Side-chain replacements in a nanobody directed at a Streptomyces zinc-finger protein

The starting design was a 121-residue nanobody (VHH) modelled against helices of a zinc-finger domain-containing protein from Streptomyces. Every structure and every gain, loss or neutral effect described here was computed, not measured. Numbering runs sequentially along each chain, without an antibody scheme.

Target: MPCTRYRTAITAHIEGDPLPQGVTEEELVTHLTACPDCTRWSKRLRALREATDDLLRRRRSGAPAKPV

Starting design: QVQLVESGGRLVQTGGSLRLSCAASGDTSGLLSDGWFRQAPGKEREFVAAITVSGGGTYYADSVAGRFTISRDNAKNTVALQMNSLKPEDTAIYYCAALSRSKHGDFLRYWGQGTQVTVSS

Predicted structure:
């Protein structure tokens, strides 16, 4: 059961996109349960996305301000 | 936060049967699936079986397929592993694991403390 297929599905899930053809939500959950490495990967990927989104929000605001 | 408590591990003879149980407590509203892993002396922890909360999907490692059966009681949030035709190579600490989804969409994994299964020849 190749992790690469499910890591694509994890990326889609985090982005709010449809799962890849041939991957059901139940299959994704089963793989994440069976594979701690992919569970860890999903956590790292979400953390990266959140950091990126925060940076983009700061750039779009244009504010050099000191947030409180 | 989910707490997992395994029970049922003991000494059994080759060819025997044993049923393990795992009870989940705490905030189980996000619970997606449960699984069993095992770790034998000198070996890495390996996957044994998984079951989903929503659809009853099951999945087994090749080494136990046809001998072990995972099941779930959704009302009690308990999961069981029925182990038949036990072999000495099934000797290990068996760990219950759970996968849940946080309020923020993260996948979270929880582990129990383990229960020892010993299969004598």
């Amino acid at each position: 059961m190749p992790c690469t297929r499910y890591r694509t599905a994890i990326t889609a899930h985090i982005e709010g996109d449809p799962l890849p053809q041939g991957v059901t939500e139940e299959e994704l959950v089963t793989h994440l349960t069976a594979c701690p490495d992919c569970t860890r990967w999903s956590k790292r990927l979400r953390a990266l996305r959140e950091a990126t989104d925060d940076l983009l929000r700061r750039r779009r605001s244009g504010a050099p301000a000191k947030p409180v | 936060q989910v707490q997992l408590v395994e029970s049922g591990g003991r000494l059994v003879q080759t060819g025997g049967s044993l049923r393990l149980s795992c009870a989940a407590s705490g905030d189980t509203s996000g619970l997606l699936s449960d699984g069993w892993f095992r770790q034998a002396p000198g070996k890495e922890r390996e996957f044994v079986a998984a079951i989903t909360v929503s659809g009853g999907g099951t999945y087994y490692a090749d080494s136990v397929a046809g001998r072990f059966t995972i099941s779930r009681d959704n009302a009690k949030n308990t999961v069981a592993l029925q182990m038949n035709s036990l072999k000495p190579e099934d000797t290990a600490i068996y760990y219950c694991a759970a996968l849940s989804r946080s309020k923020h969409g993260d996948f979270l994994r929880y582990w129990g403390q383990g229960t020892q299964v010993t299969v004598s020849s």

Binder CDR1 lay over target V29 and T33, and CDR2 met target E26, T30 and T33. Binder framework residues F37, F47 and W111 covered target A34 and P36. In CDR3, binder L99 and F107 rested against target L32, while R101 reached target H13 and E25, G105 and D106 engaged target R46, and R109 spanned target L32 to T39.

1. For G105→Y, the prediction was looser binding. Binder G105, in CDR3, had hydrogen-bonded through its backbone to target R46, whereas the variant could not be placed reliably. Glycine allows backbone shapes that tyrosine disfavors, which may have mattered in this loop.

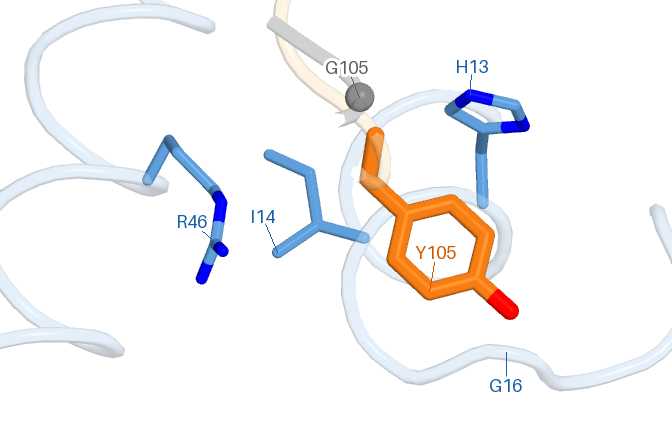
Binder G105→Y near target H13, I14, G16 and R46, with the old side chain gray, the new one orange and target residues blue, as in all close-ups. Only one of the repeated predictions is pictured each time, with dashes for its possible hydrogen bonds; some don't hold up in repeat predictions, and the text doesn't count them.

2. The predicted outcome of L32→F was a large loss of binding. Binder L32, in CDR1, had made a nonpolar contact with target V29, and the variant had no dependable pose. A rigid aromatic ring may have fitted poorly where leucine had sat.

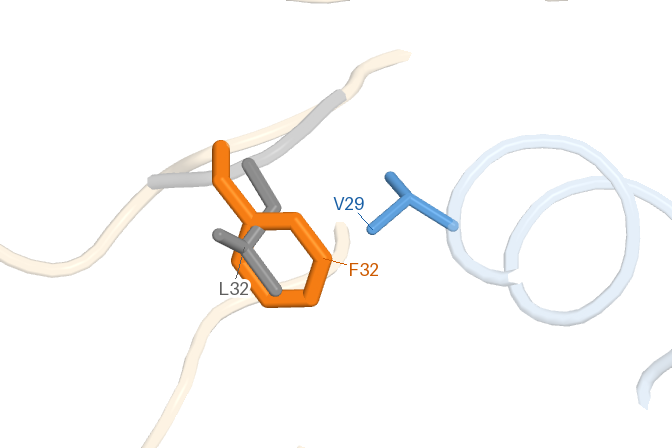
Binder L32→F beside target V29.

3. Once R109→S was introduced, the nanobody became a much weaker binder in the model. Binder R109 had hydrogen-bonded to target T39 and the backbone of target L32 and T33, and had lain against target T33 and P36. Serine was presumably too short to cover this surface, and the variant's placement was uncertain.

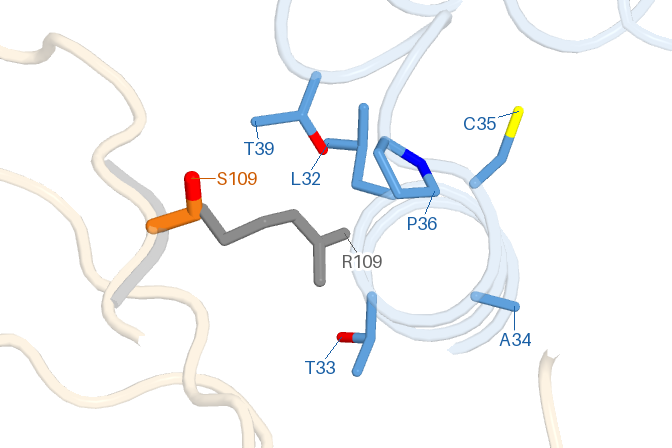
Binder R109→S, laid onto the earlier pose, with target L32 to P36 and T39.

4. The replacement L32→D was predicted to worsen binding. No trustworthy pose remained to compare with the contact between binder L32 and target V29. A carboxylate is costly to remove from water, and valine could probably offer it nothing in return.

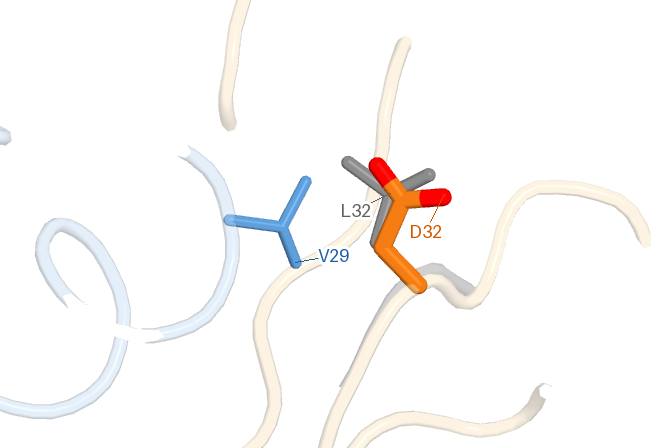
Binder L32→D beside target V29.

5. Following T52→D + Y59→F, the complex showed impaired predicted binding. In CDR2, binder T52 had hydrogen-bonded to target E26, and Y59 had rested on target T30. The variant adopted a different pose, with D52 salt-bridged to target R44 and F59 against target R7 and W41. Repulsion between aspartate and target E26 could have disfavored the original pose, but the replacements were not tested separately.

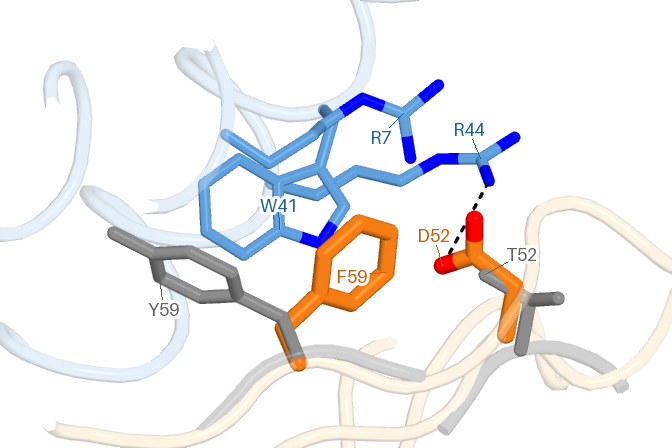
Binder T52→D + Y59→F with target R7, W41 and R44, the old binder laid onto the new pose.

6. With R109→L, the nanobody was predicted to bind far more loosely. Leucine could not supply the side-chain hydrogen bonds that binder R109 had made around target L32, T33 and T39, and no reliable pose emerged. The design as it then stood may have depended on those bonds.

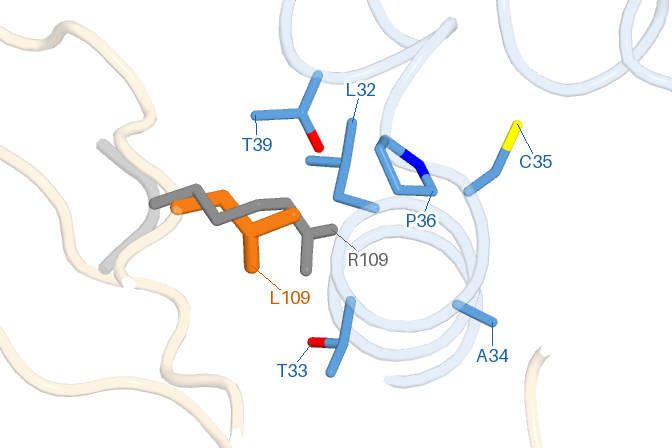
Binder R109→L with target L32 to P36 and T39.

7. The computed outcome of G55→Y + H104→R was improved binding. Binder G55 in CDR2 had only grazed target E26, and H104 in CDR3 had only grazed target R46. Now Y55 lay against target E26 and R104 formed a salt bridge with target E50, although binder T52 lost its packing against E26. Either the added surface or the charge pairing could have helped. Both replacements were carried into the running best.

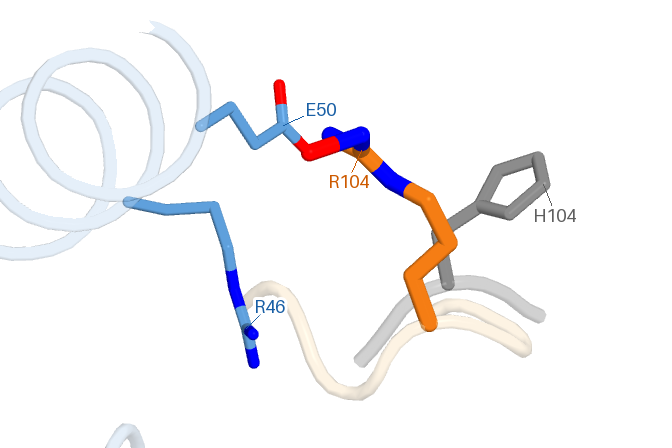
Binder H104→R with target R46 and E50.

8. Once L32→Q + S33→G was introduced, the nanobody was predicted to be neither appreciably tighter nor weaker. Binder Q32 kept only marginal contact with target V29, and G33 gave up the serine's hydrogen bond and packing with target T33. Elsewhere, binder T52 and L99 gained contact with target T30 and T33, respectively, perhaps in compensation. Binder Y59 lost a hydrogen bond to target E26, and R104 approached the like-charged target R46. The pair was not kept.

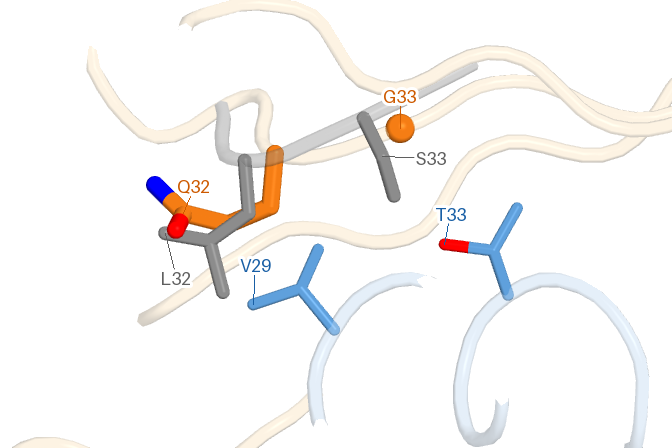
Binder L32→Q + S33→G with target V29 and T33.

9. The replacement G57→S improved predicted binding. Binder G57, in CDR2, had reached target E26 through a backbone hydrogen bond, whereas S57 both hydrogen-bonded to it and sat against it. Binder T52 regained its packing there, and Y59 exchanged its hydrogen bond to E26 for contact with target A34. A small hydroxyl side chain plausibly suited the glutamate, and S57 joined the running best.

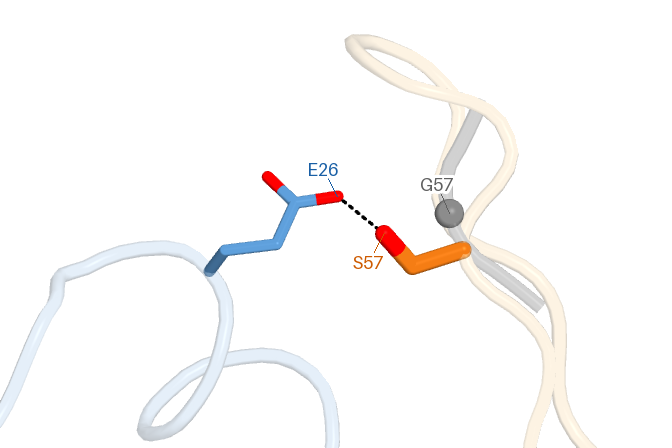
Binder G57→S beside target E26.

10. Following R109→L, now made alongside Y55, S57 and R104, the complex showed improved computed binding. The arginine's hydrogen bonds and its contact with target T33 disappeared, leaving binder L109 against target P36. Binder L108 gained contact with target K43, while Y59 and D106 lost their packing against target A34 and R46, respectively. The same replacement had fared very poorly in step 6. The intervening changes may have secured the pose enough for a nonpolar contact with proline to serve, though the contacts alone did not explain the reversal. L109 was carried forward.

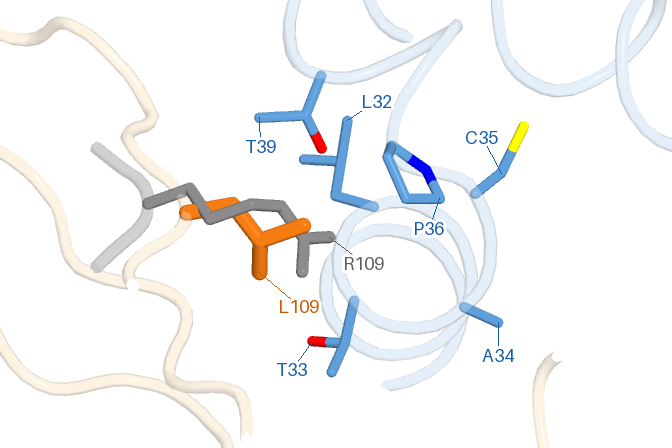
Binder R109→L with target L32 to P36 and T39.

11. With D106→T, predicted binding was far looser. Binder D106, in CDR3, had lain against target K43 and formed a salt bridge with target R46. Threonine kept only the K43 contact, which suggested that the negative charge mattered at this basic patch.

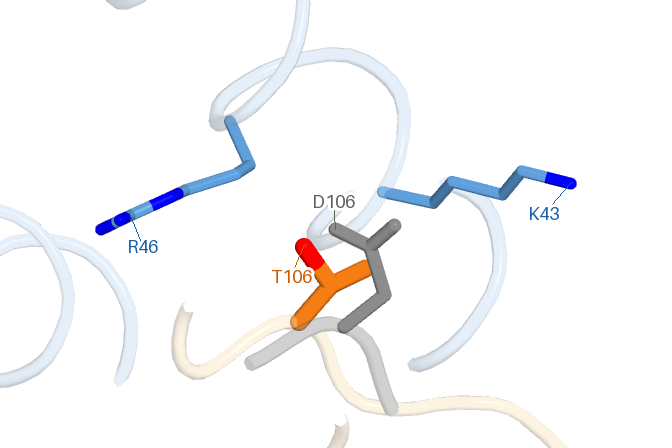
Binder D106→T with target K43 and R46.

12. The modelled outcome of L32→Y was a large loss of binding. Leucine's contact with target V29 gave way to an uncertain pose, as it had with phenylalanine. Since glutamine had been tolerated alongside S33→G, binder position 32 seemed to reject rings and negative charge more than polarity itself.

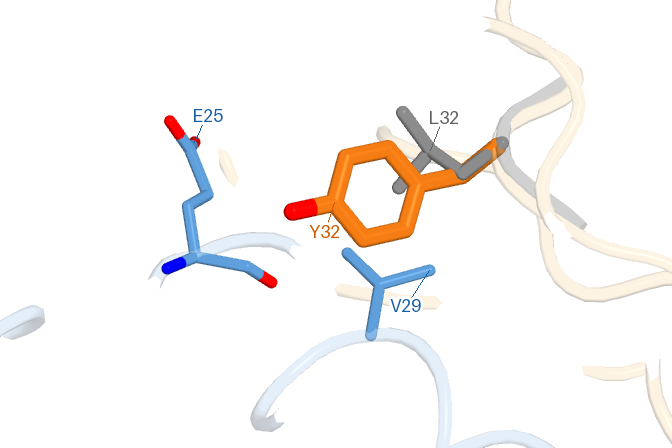
Binder L32→Y, laid onto the earlier pose, with target E25 and V29.

13. Once D106→T + F107→Y was introduced, the nanobody was predicted to be a much weaker binder. The pose shifted, and binder T106, without the salt bridge, only brushed target K43 and R46. Binder Y107 kept the phenylalanine's contact with target L32 but not with target H13, and binder R101 lost its hydrogen bond to H13. Because D106→T alone had been very damaging, the tyrosine's own effect remained unclear.

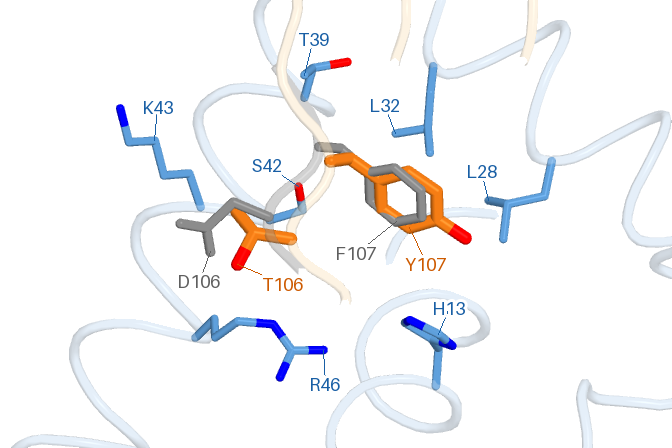
Binder D106→T + F107→Y with target H13, L28, L32, T39, S42, K43 and R46.

14. The replacement G35→T greatly worsened predicted binding. Binder G35, in CDR1, had made only slight contact with target T33, and the variant could not be positioned with confidence. So little contact did not explain the loss, but a branched side chain may have crowded the interface or the nanobody's own fold.

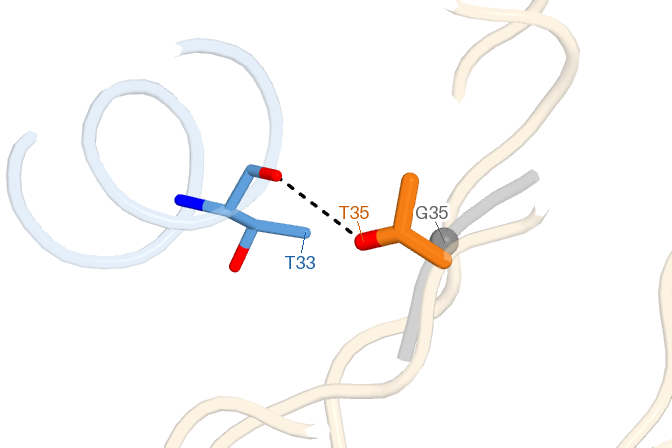
Binder G35→T near target T33.

15. Following D34→H, the complex showed essentially unchanged predicted binding. Both side chains at this binder CDR1 position scarcely reached target T33, so the change in charge and shape probably had little to act on. The running best retained D34.

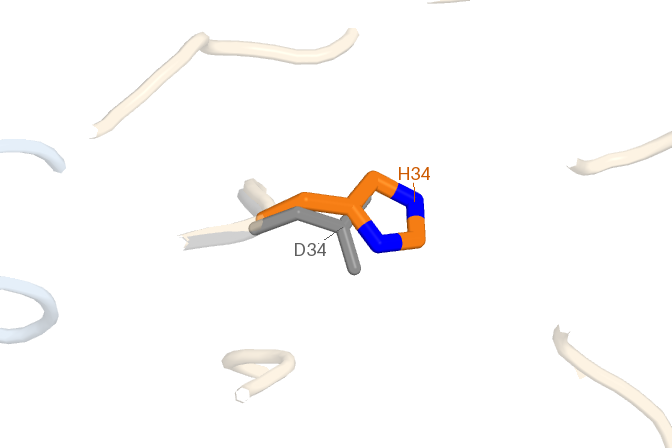
Binder D34→H, with no target residue close enough to be drawn.

16. With D106→L, the nanobody was expected to bind far more loosely. Binder L106 lay against target R46 but lost the salt bridge and the contact with target K43, and binder R101 again lost its hydrogen bond to target H13. Nonpolar contact apparently could not stand in for the aspartate.

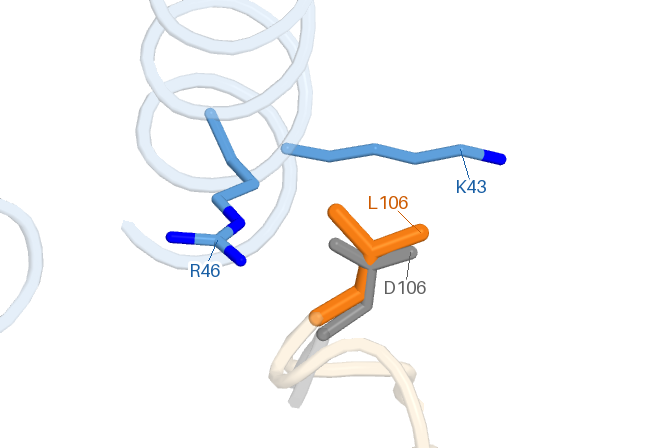
Binder D106→L with target K43 and R46.

17. The predicted outcome of T52→Q + D106→E was a large loss of binding. Binder Q52 stayed against target E26, hydrogen-bonding now to its backbone and to target T30. Binder E106 touched target R46 but, despite its charge, kept neither the salt bridge nor the K43 contact. Binder R101 traded its hydrogen bond to target H13 for a salt bridge with target E25, and binder A50 lost contact with target T33. Glutamate may have been too long to pair as aspartate had, although Q52 could also have contributed.

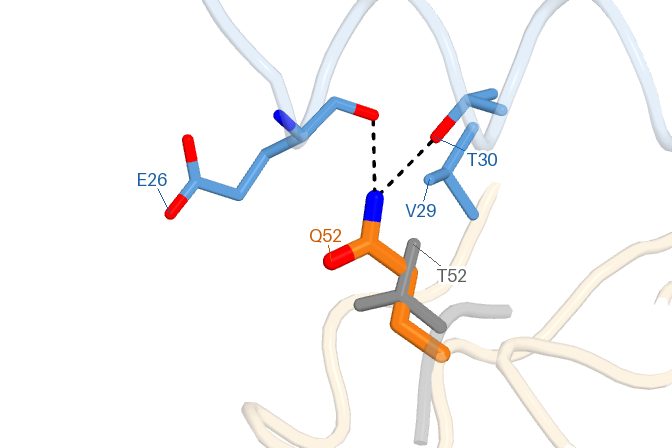
Binder T52→Q with target E26, V29 and T30.

18. Once R104→K was introduced, predicted binding was about the same. Like the arginine, binder K104 made a backbone hydrogen bond to target R46 and a salt bridge with target E50, suggesting that either long, positive side chain sufficed. R104 was retained.

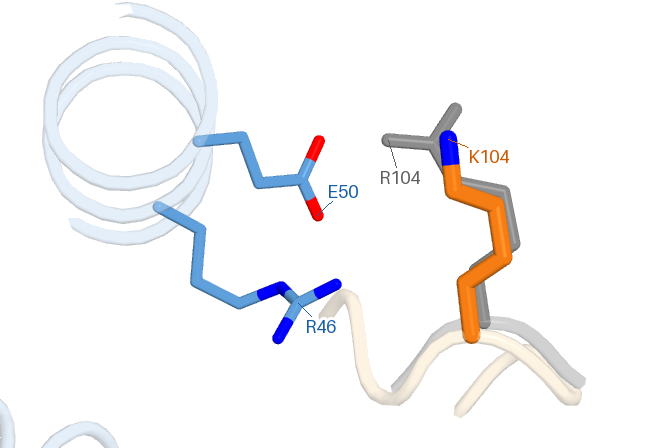
Binder R104→K with target R46 and E50.

19. The replacement Y55→L left computed binding largely alone. Binder L55 rested against target E26 as the tyrosine had, so neither the ring nor its hydroxyl appeared necessary. Y55 was retained.

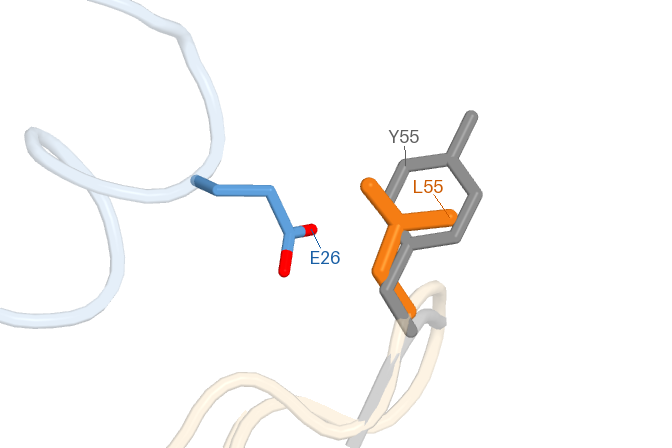
Binder Y55→L beside target E26.

The best design overall was that of step 10, carrying G55→Y + G57→S + H104→R + R109→L. It was predicted to bind far better than the starting design, with moderate confidence in the modelled interface.

Final design: QVQLVESGGRLVQTGGSLRLSCAASGDTSGLLSDGWFRQAPGKEREFVAAITVSYGSTYYADSVAGRFTISRDNAKNTVALQMNSLKPEDTAIYYCAALSRSKRGDFLLYWGQGTQVTVSS

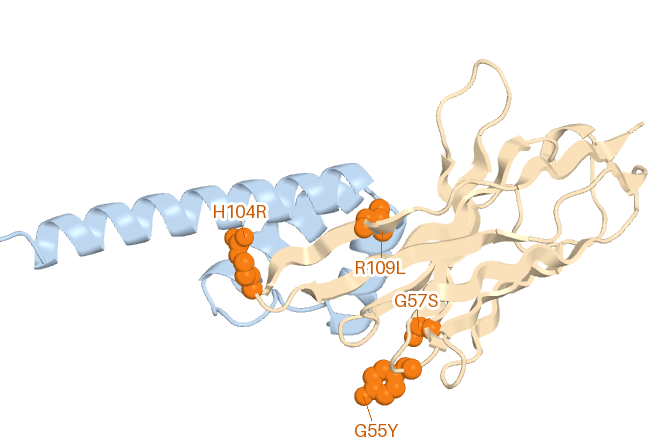
The final complex, with the target pale blue, the binder pale orange and side chains that differ from the start as orange spheres.

The predictions favored a binder that engaged both the acidic target E26 and the charged patch of target K43, R46 and E50. Around E26, they favored small hydroxyl side chains at binder 52 and 57, with tyrosine or leucine at 55. At the charged patch, they favored aspartate at binder 106 to pair with R46, and arginine or lysine at 104 to pair with E50. Between these sites, binder L32, F37, F47, L99, F107 and W111 provided nonpolar cover for target V29, L32, A34 and P36, and binder R101 hydrogen-bonded to target H13, though most of these positions were never varied alone. Leucine at binder 109, against target P36, was favored only after the changes at 55, 57 and 104. The predictions argued against aromatic residues or aspartate at binder 32, threonine at 35, tyrosine at 105, serine at 109 in the starting design, and any loss of the salt bridge between binder D106 and target R46.